Client: My target is a TfoX N-terminal domain-containing protein. The site is a helical stretch and a neighbouring strand, and the binder is a nanobody.

Target sequence: MVYSEDLAERIRAALGPRAPFDERKMFGGIAFLVNTHMALGVTRDDLMVRVGKDGTDAALGRGGTVMEMGGRAMTGMILVDGAQVADPDELDAWVATAVEHALTEPAKVKKPRKG

Starting nanobody: EVQLVESGGGVVQPGGSLRLSCAASGFTLSDNTMYWYRQAAGIERELIASINPGGRTRYVDSVKGRFTISRDNSENTMYLQMNSLRAEDTGLYYCARLKIEGDDDDEGTTHYKIYWGQGTLVTVSS

Structure prediction before any mutation:
Amino acid sequence: MVYSEDLAERIRAALGPRAPFDERKMFGGIAFLVNTHMALGVTRDDLMVRVGKDGTDAALGRGGTVMEMGGRAMTGMILVDGAQVADPDELDAWVATAVEHALTEPAKVKKPRKG
Amino acid sequence: EVQLVESGGGVVQPGGSLRLSCAASGFTLSDNTMYWYRQAAGIERELIASINPGGRTRYVDSVKGRFTISRDNSENTMYLQMNSLRAEDTGLYYCARLKIEGDDDDEGTTHYKIYWGQGTLVTVSS
Repeated sequence: MVYSEDLAERIRAALGPRAPFDERKMFGGIAFLVNTHMALGVTRDDLMVRVGKDGTDAALGRGGTVMEMGGRAMTGMILVDGAQVADPDELDAWVATAVEHALTEPAKVKKPRKG
Repeated sequence: EVQLVESGGGVVQPGGSLRLSCAASGFTLSDNTMYWYRQAAGIERELIASINPGGRTRYVDSVKGRFTISRDNSENTMYLQMNSLRAEDTGLYYCARLKIEGDDDDEGTTHYKIYWGQGTLVTVSS
């Protein structure tokens, strides 16, 4: 695997007390979804956190950086160095931020695909 | 009925030991990732230890070397052996199950939900 399983296990433990969640492997990493929206993820040793456009400035002030994919900034997605979240209180605070944001958005409705 | 029932809490002096039990019913404990959490007054629940279906254990640094998580599959019970207890170990101790609610066929998504026991109180005081 290209991502830290240790960090993923820590995310599951911090996330579970806050909300039911899904996980999905993608792009050489793993994503955790709350309320149908990606909330958190792991790429290599680093934490991905979705905070939304309005949460971006606060997240930058907390040591995060805007995540890029293919050279494009991903608006509302924050990358946090794995070293910062080695502190369990830091990880828990980021998880809380991501869950709070995901719960503010309307759940996506799956389109019927059965014919 | 699915249940998790913790027991074994009590009052103990610093340096003492306790063994907590988490009896599971309605599911096979060893097929699930299981946790111990604790909660001191006025603080959110804190993960302290985990055991996965393969038997791999993990501990937070504050309890490493003092606490041991284990299970007895024939009794469908998980344990937490707590040694060298300290005042800061005082709190309500919960076992928890990370349950796979389903593996929906839409693109490899696994759905998780955590289930809690009622807790057992541990008080470390002189």

Consultant: All structures and binding outcomes here come from computation, not measurement. Residues are numbered sequentially along each chain, without an antibody numbering scheme.

Client: Does Arg58→Glu, in the binder's CDR2, help or hurt?

Consultant: It is predicted to hurt badly. Arg58 lies against the target's Asp6 and Glu9 and forms salt bridges with both. The glutamate candidate has no reliable bound pose, plausibly because it brings a negative charge to an acidic patch.

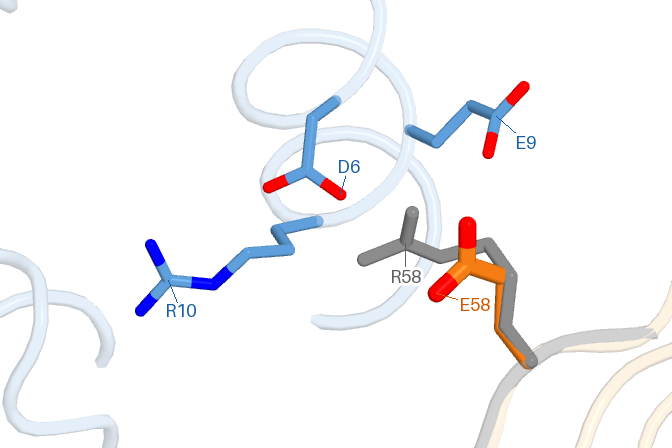
Arg58→Glu overlaid on the earlier pose, with the old side chain gray, the new one orange, and target Asp6, Glu9 and Arg10 blue. Dashes in these pictures mark polar contacts in a single prediction; the text counts only contacts that most of the models share.

Client: How would Tyr35→Gln, in CDR1, change the interaction?

Consultant: It would greatly weaken predicted binding. Tyr35 rests on the target's helical Ala13, and with glutamine the binder's placement becomes uncertain. A flexible amide probably covers that methyl group less well than a broad ring.

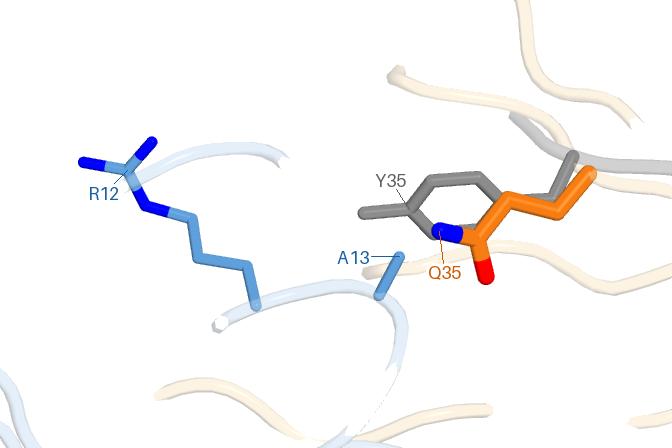
Tyr35→Gln beside target Arg12 and Ala13.

Client: Should I prioritize Arg56→His, in CDR2?

Consultant: No, expected binding falls. Arg56 makes a salt bridge with the target's Glu9, while the histidine candidate gives no convincing complex. Shorter and mostly neutral, histidine is unlikely to replace that pairing.

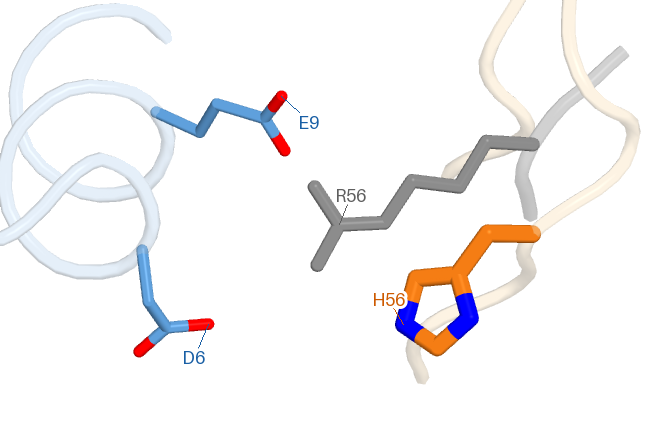
Arg56→His with target Asp6 and Glu9.

Client: With His111→Arg, in CDR3, does the binder become less sticky?

Consultant: No, it is predicted to become stickier. Histidine hydrogen-bonds to the target's Asp22; arginine stays against that residue and forms a salt bridge, which likely explains the gain. Nearby, binder Glu107 gains a backbone hydrogen bond to target Arg24, and binder Thr109 trades contact with Asp22 for Arg24. This candidate replaces the start as the best design so far.

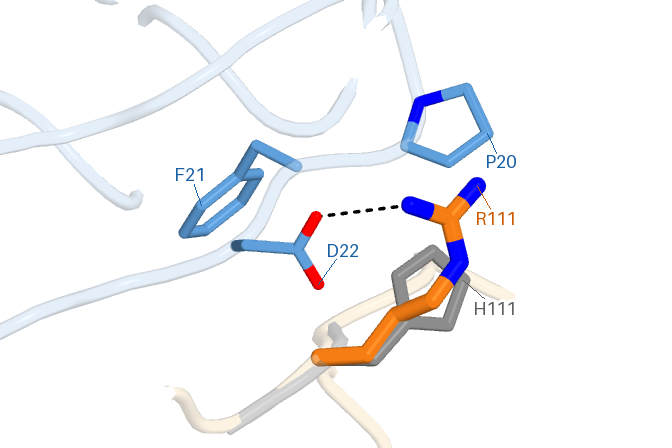
His111→Arg with target Pro20, Phe21 and Asp22.

Client: On that design, does Tyr35→Leu help or hurt?

Consultant: It hurts predicted binding. Leucine still touches the target's Ala13. Binder Tyr112 gains contact with target Arg12 and a hydrogen bond to Glu23, but binder Glu107 loses its backbone bond to Arg24. A nonpolar contact alone apparently falls short of what tyrosine supplies.

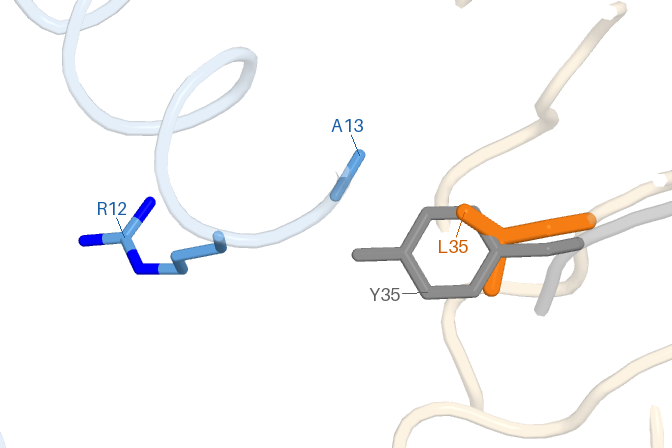
Tyr35→Leu beside target Arg12 and Ala13.

Client: What would Tyr112→Ile, in CDR3, do to the interaction?

Consultant: It would sharply weaken the modelled interaction. Tyr112 pairs its backbone with the target's Phe21 and lies against both Phe21 and Glu23. No dependable pose emerges with isoleucine, whose compact, branched shape may be unable to spread across that strand.

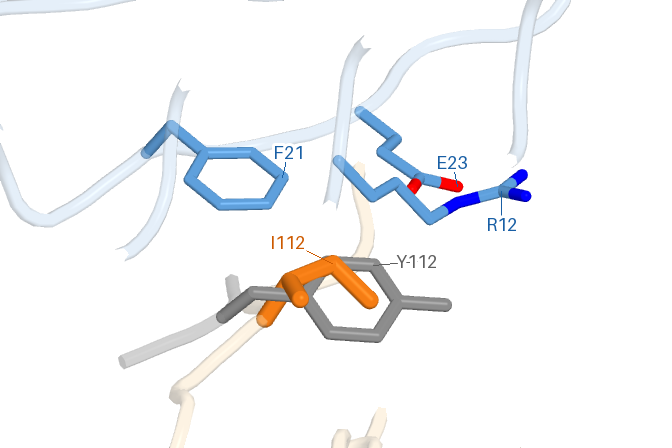
Tyr112→Ile with target Arg12, Phe21 and Glu23.

Client: Is Arg111→Trp one to prioritize?

Consultant: No, predicted binding drops steeply. Arginine pairs with the target's Asp22, whereas tryptophan leaves the docking unresolved. Losing the positive charge and adding a bulky ring could both contribute.

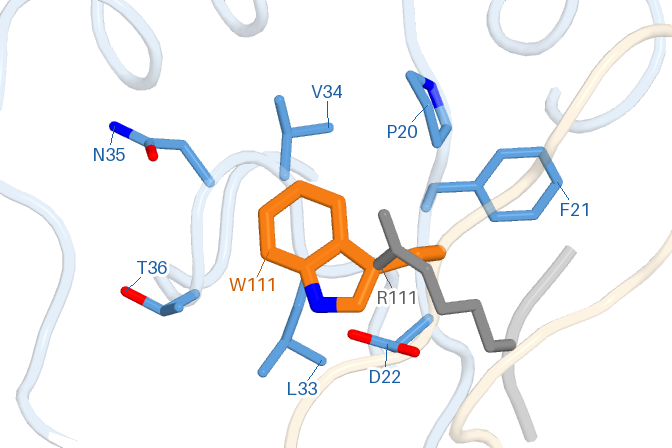
Arg111→Trp overlaid on the earlier pose, with target residues including Pro20, Phe21 and Asp22.

Client: Does Tyr35→Lys make the binder less sticky?

Consultant: Yes, far less sticky in the predictions, with no trustworthy bound arrangement. Lysine would put a charge where the ring covers the target's Ala13, and nearby target Arg12 might repel it.

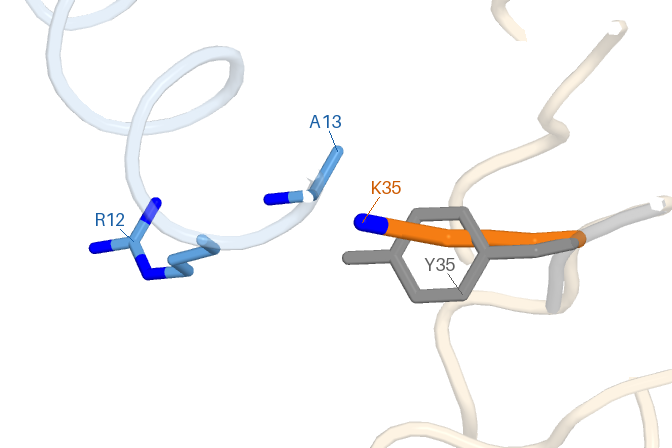
Tyr35→Lys overlaid on the earlier pose, beside target Arg12 and Ala13.

Client: Does Ile114→Asn, in CDR3, help or hurt?

Consultant: It hurts computed binding a great deal. Isoleucine covers the target's Gly16 and Pro17, and the asparagine candidate cannot be placed with confidence. Neither target residue has a polar side chain, so an amide probably finds little to pair with.

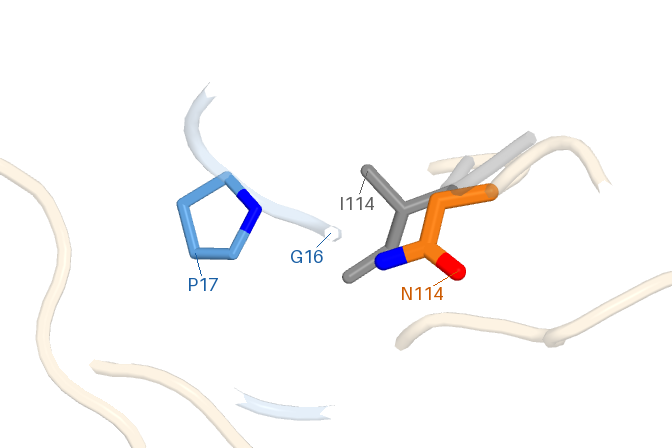
Ile114→Asn with target Gly16 and Pro17.

Client: How would Ile114→Met change the interaction?

Consultant: It would greatly strengthen predicted binding. Methionine covers the same Gly16 and Pro17, and binder Thr109 regains contact with target Asp22. Those contacts hardly explain so large a gain, though a flexible, unbranched nonpolar chain may fit the surface more closely. The best design so far now carries Arg111 and Met114.

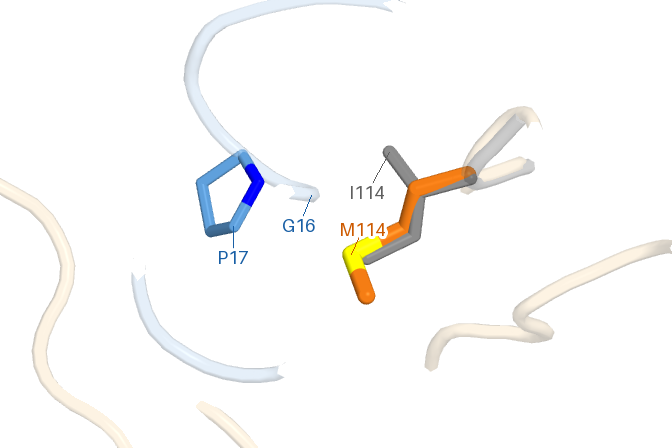
Ile114→Met with target Gly16 and Pro17.

Client: Should I prioritize Asp103→Tyr, in CDR3, when choosing binders to make?

Consultant: Yes, expected binding rises. Neither residue touches the target consistently, so the contacts offer no explanation; an indirect effect on this acidic loop is possible. Tyr103 joins the best design so far.

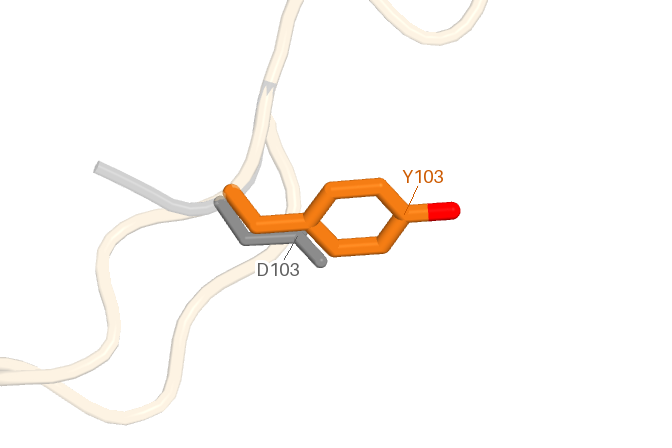
Asp103→Tyr, with no target residue near enough to draw.

Client: With Tyr35→His, is the binder less sticky?

Consultant: Yes, it is modelled as much less sticky. Histidine still meets the target's Ala13, but the binder's framework Leu47 no longer does. The smaller, more polar ring may fail to hold that cluster together.

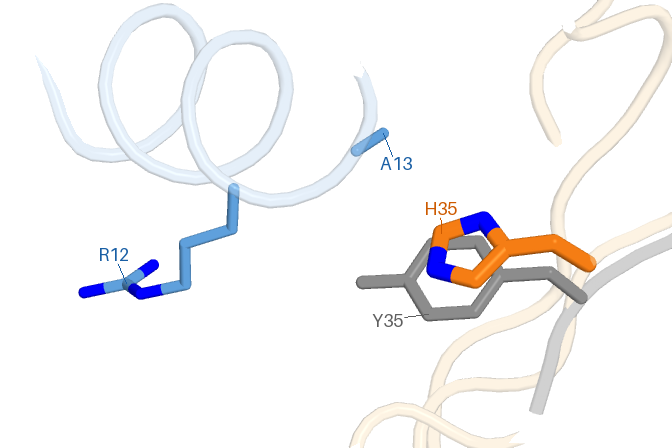
Tyr35→His beside target Arg12 and Ala13.

Client: Does Thr110→Pro, in CDR3, help or hurt?

Consultant: It is predicted to hurt severely. Thr110 shares a backbone-to-backbone hydrogen bond with the target's Glu23, and proline yields no well-defined complex. With no amide hydrogen and a constrained backbone, proline probably disrupts the pairing along the strand.

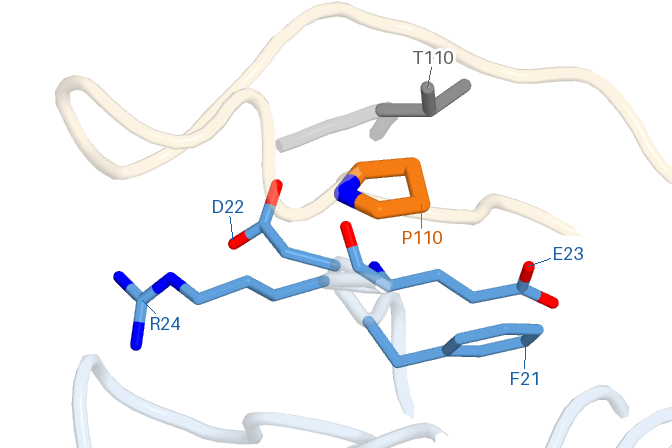
Thr110→Pro overlaid on the earlier pose, with target Phe21, Asp22, Glu23 and Arg24.

Client: How would Thr110→Tyr affect the interaction?

Consultant: It would weaken it, by prediction. The backbone bond to target Glu23 survives, so the contacts don't account for the loss. Threonine may simply support the local shape of the loop better.

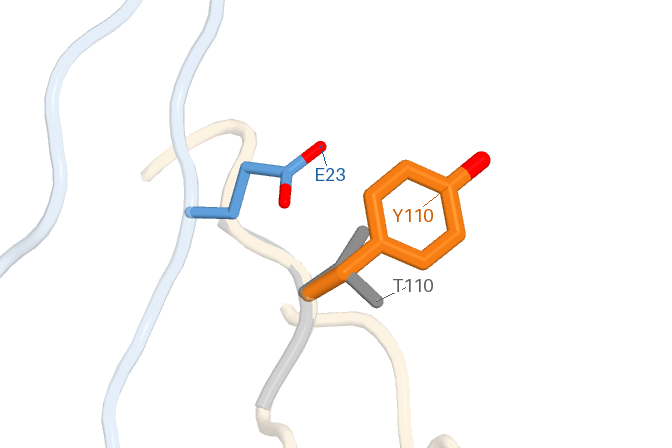
Thr110→Tyr beside target Glu23.

Client: Does Arg111→His deserve priority?

Consultant: No, computed binding falls. The salt bridge to target Asp22 reverts to a hydrogen bond, and binder Thr109 loses contact with target Glu23 and Arg24. Binder Arg58 picks up a salt bridge to target Glu9, apparently too little to compensate. Arg111 stays.

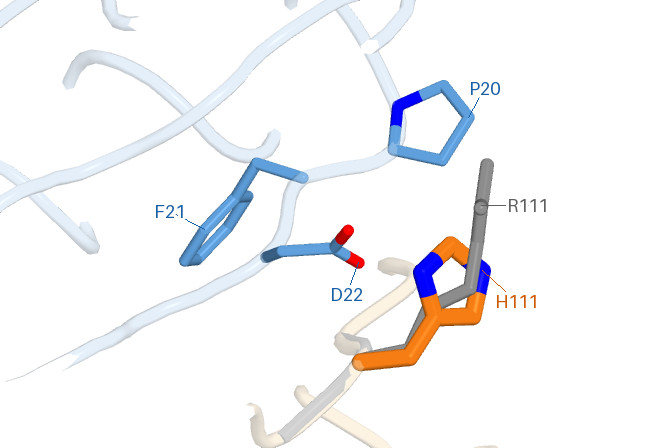
Arg111→His with target Pro20, Phe21 and Asp22.

Client: Does Leu98→Ile, in CDR3, leave the binder less sticky?

Consultant: Yes, predicted stickiness falls a long way. Leu98 nestles against the target's Arg12 and Phe21, spanning helix and strand, while the isoleucine candidate has no credible pose. The two side chains are the same size, which suggests that branching next to the backbone fits poorly here.

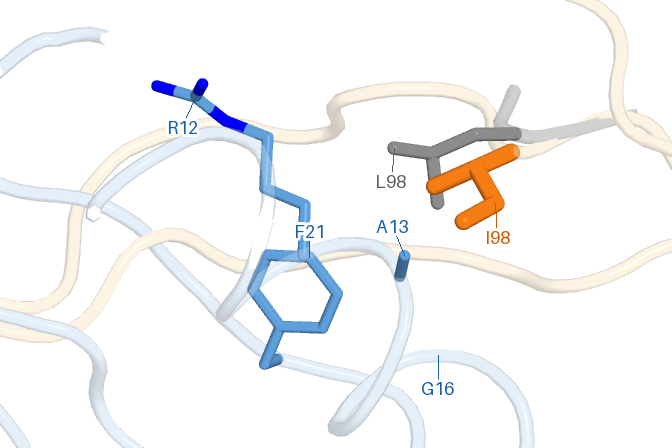
Leu98→Ile overlaid on the earlier pose, with target Arg12, Ala13, Gly16 and Phe21.

Client: Does Asp106→Glu, in CDR3, help or hurt?

Consultant: Neither; predicted binding is about the same. Although Asp106 pairs with target Lys110 in the starting design, it has no persistent contact in the best design so far, and glutamate makes none either. Keeping the charge at such a position plausibly changes little, and Asp106 stays.

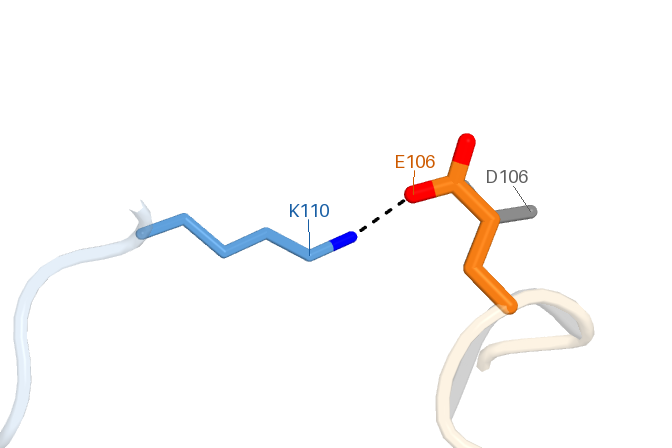
Asp106→Glu with target Lys110.

Client: Which design comes out best overall?

Consultant: The one combining His111→Arg, Ile114→Met and Asp103→Tyr. It is predicted to bind far better than the start, with a confidently modelled interface.

Its sequence: EVQLVESGGGVVQPGGSLRLSCAASGFTLSDNTMYWYRQAAGIERELIASINPGGRTRYVDSVKGRFTISRDNSENTMYLQMNSLRAEDTGLYYCARLKIEGYDDDEGTTRYKMYWGQGTLVTVSS

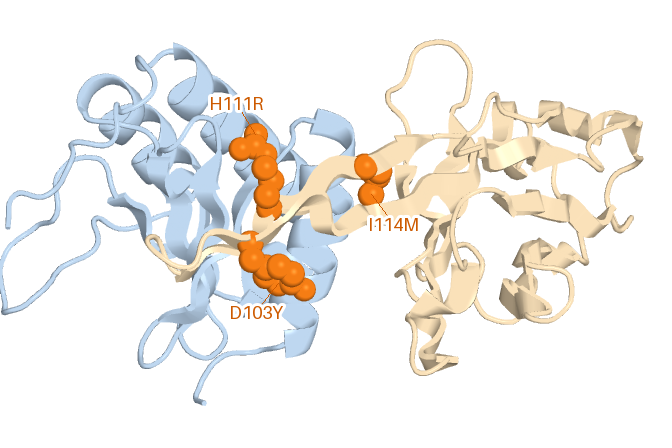
The final complex, with the target pale blue, the binder pale orange and the side chains that differ from the start as orange spheres.

Client: What does this target want from a binder?

Consultant: Over the target's helical stretch, the predictions favor closely fitting, largely nonpolar side chains: binder Tyr35 on Ala13, Met114 on Gly16 and Pro17, and Leu98 reaching from Arg12 to the strand's Phe21. The binder's framework Tyr37, Leu47 and Trp116 add to that cover, and its Glu44 pairs with target Arg18, though no swap tests these.

Along the target's strand, they favor backbone pairing through binder Thr110 and Tyr112, with the tyrosine ring retained. The target's acidic residues are best met by arginine, with binder Arg111 at Asp22 and Arg58 at Asp6. Binder Arg56 is preferred to histidine, although its salt bridge is absent from the final model, and Tyr103 is favored without a steady contact.

In the binder, the predictions argue against reversing the charge at 58, proline or tyrosine at 110, tryptophan at 111 and a polar amide at 114. They also disfavor every replacement tried for Tyr35, and isoleucine at 98 or 112, which suggests that shape matters here as well as nonpolar character.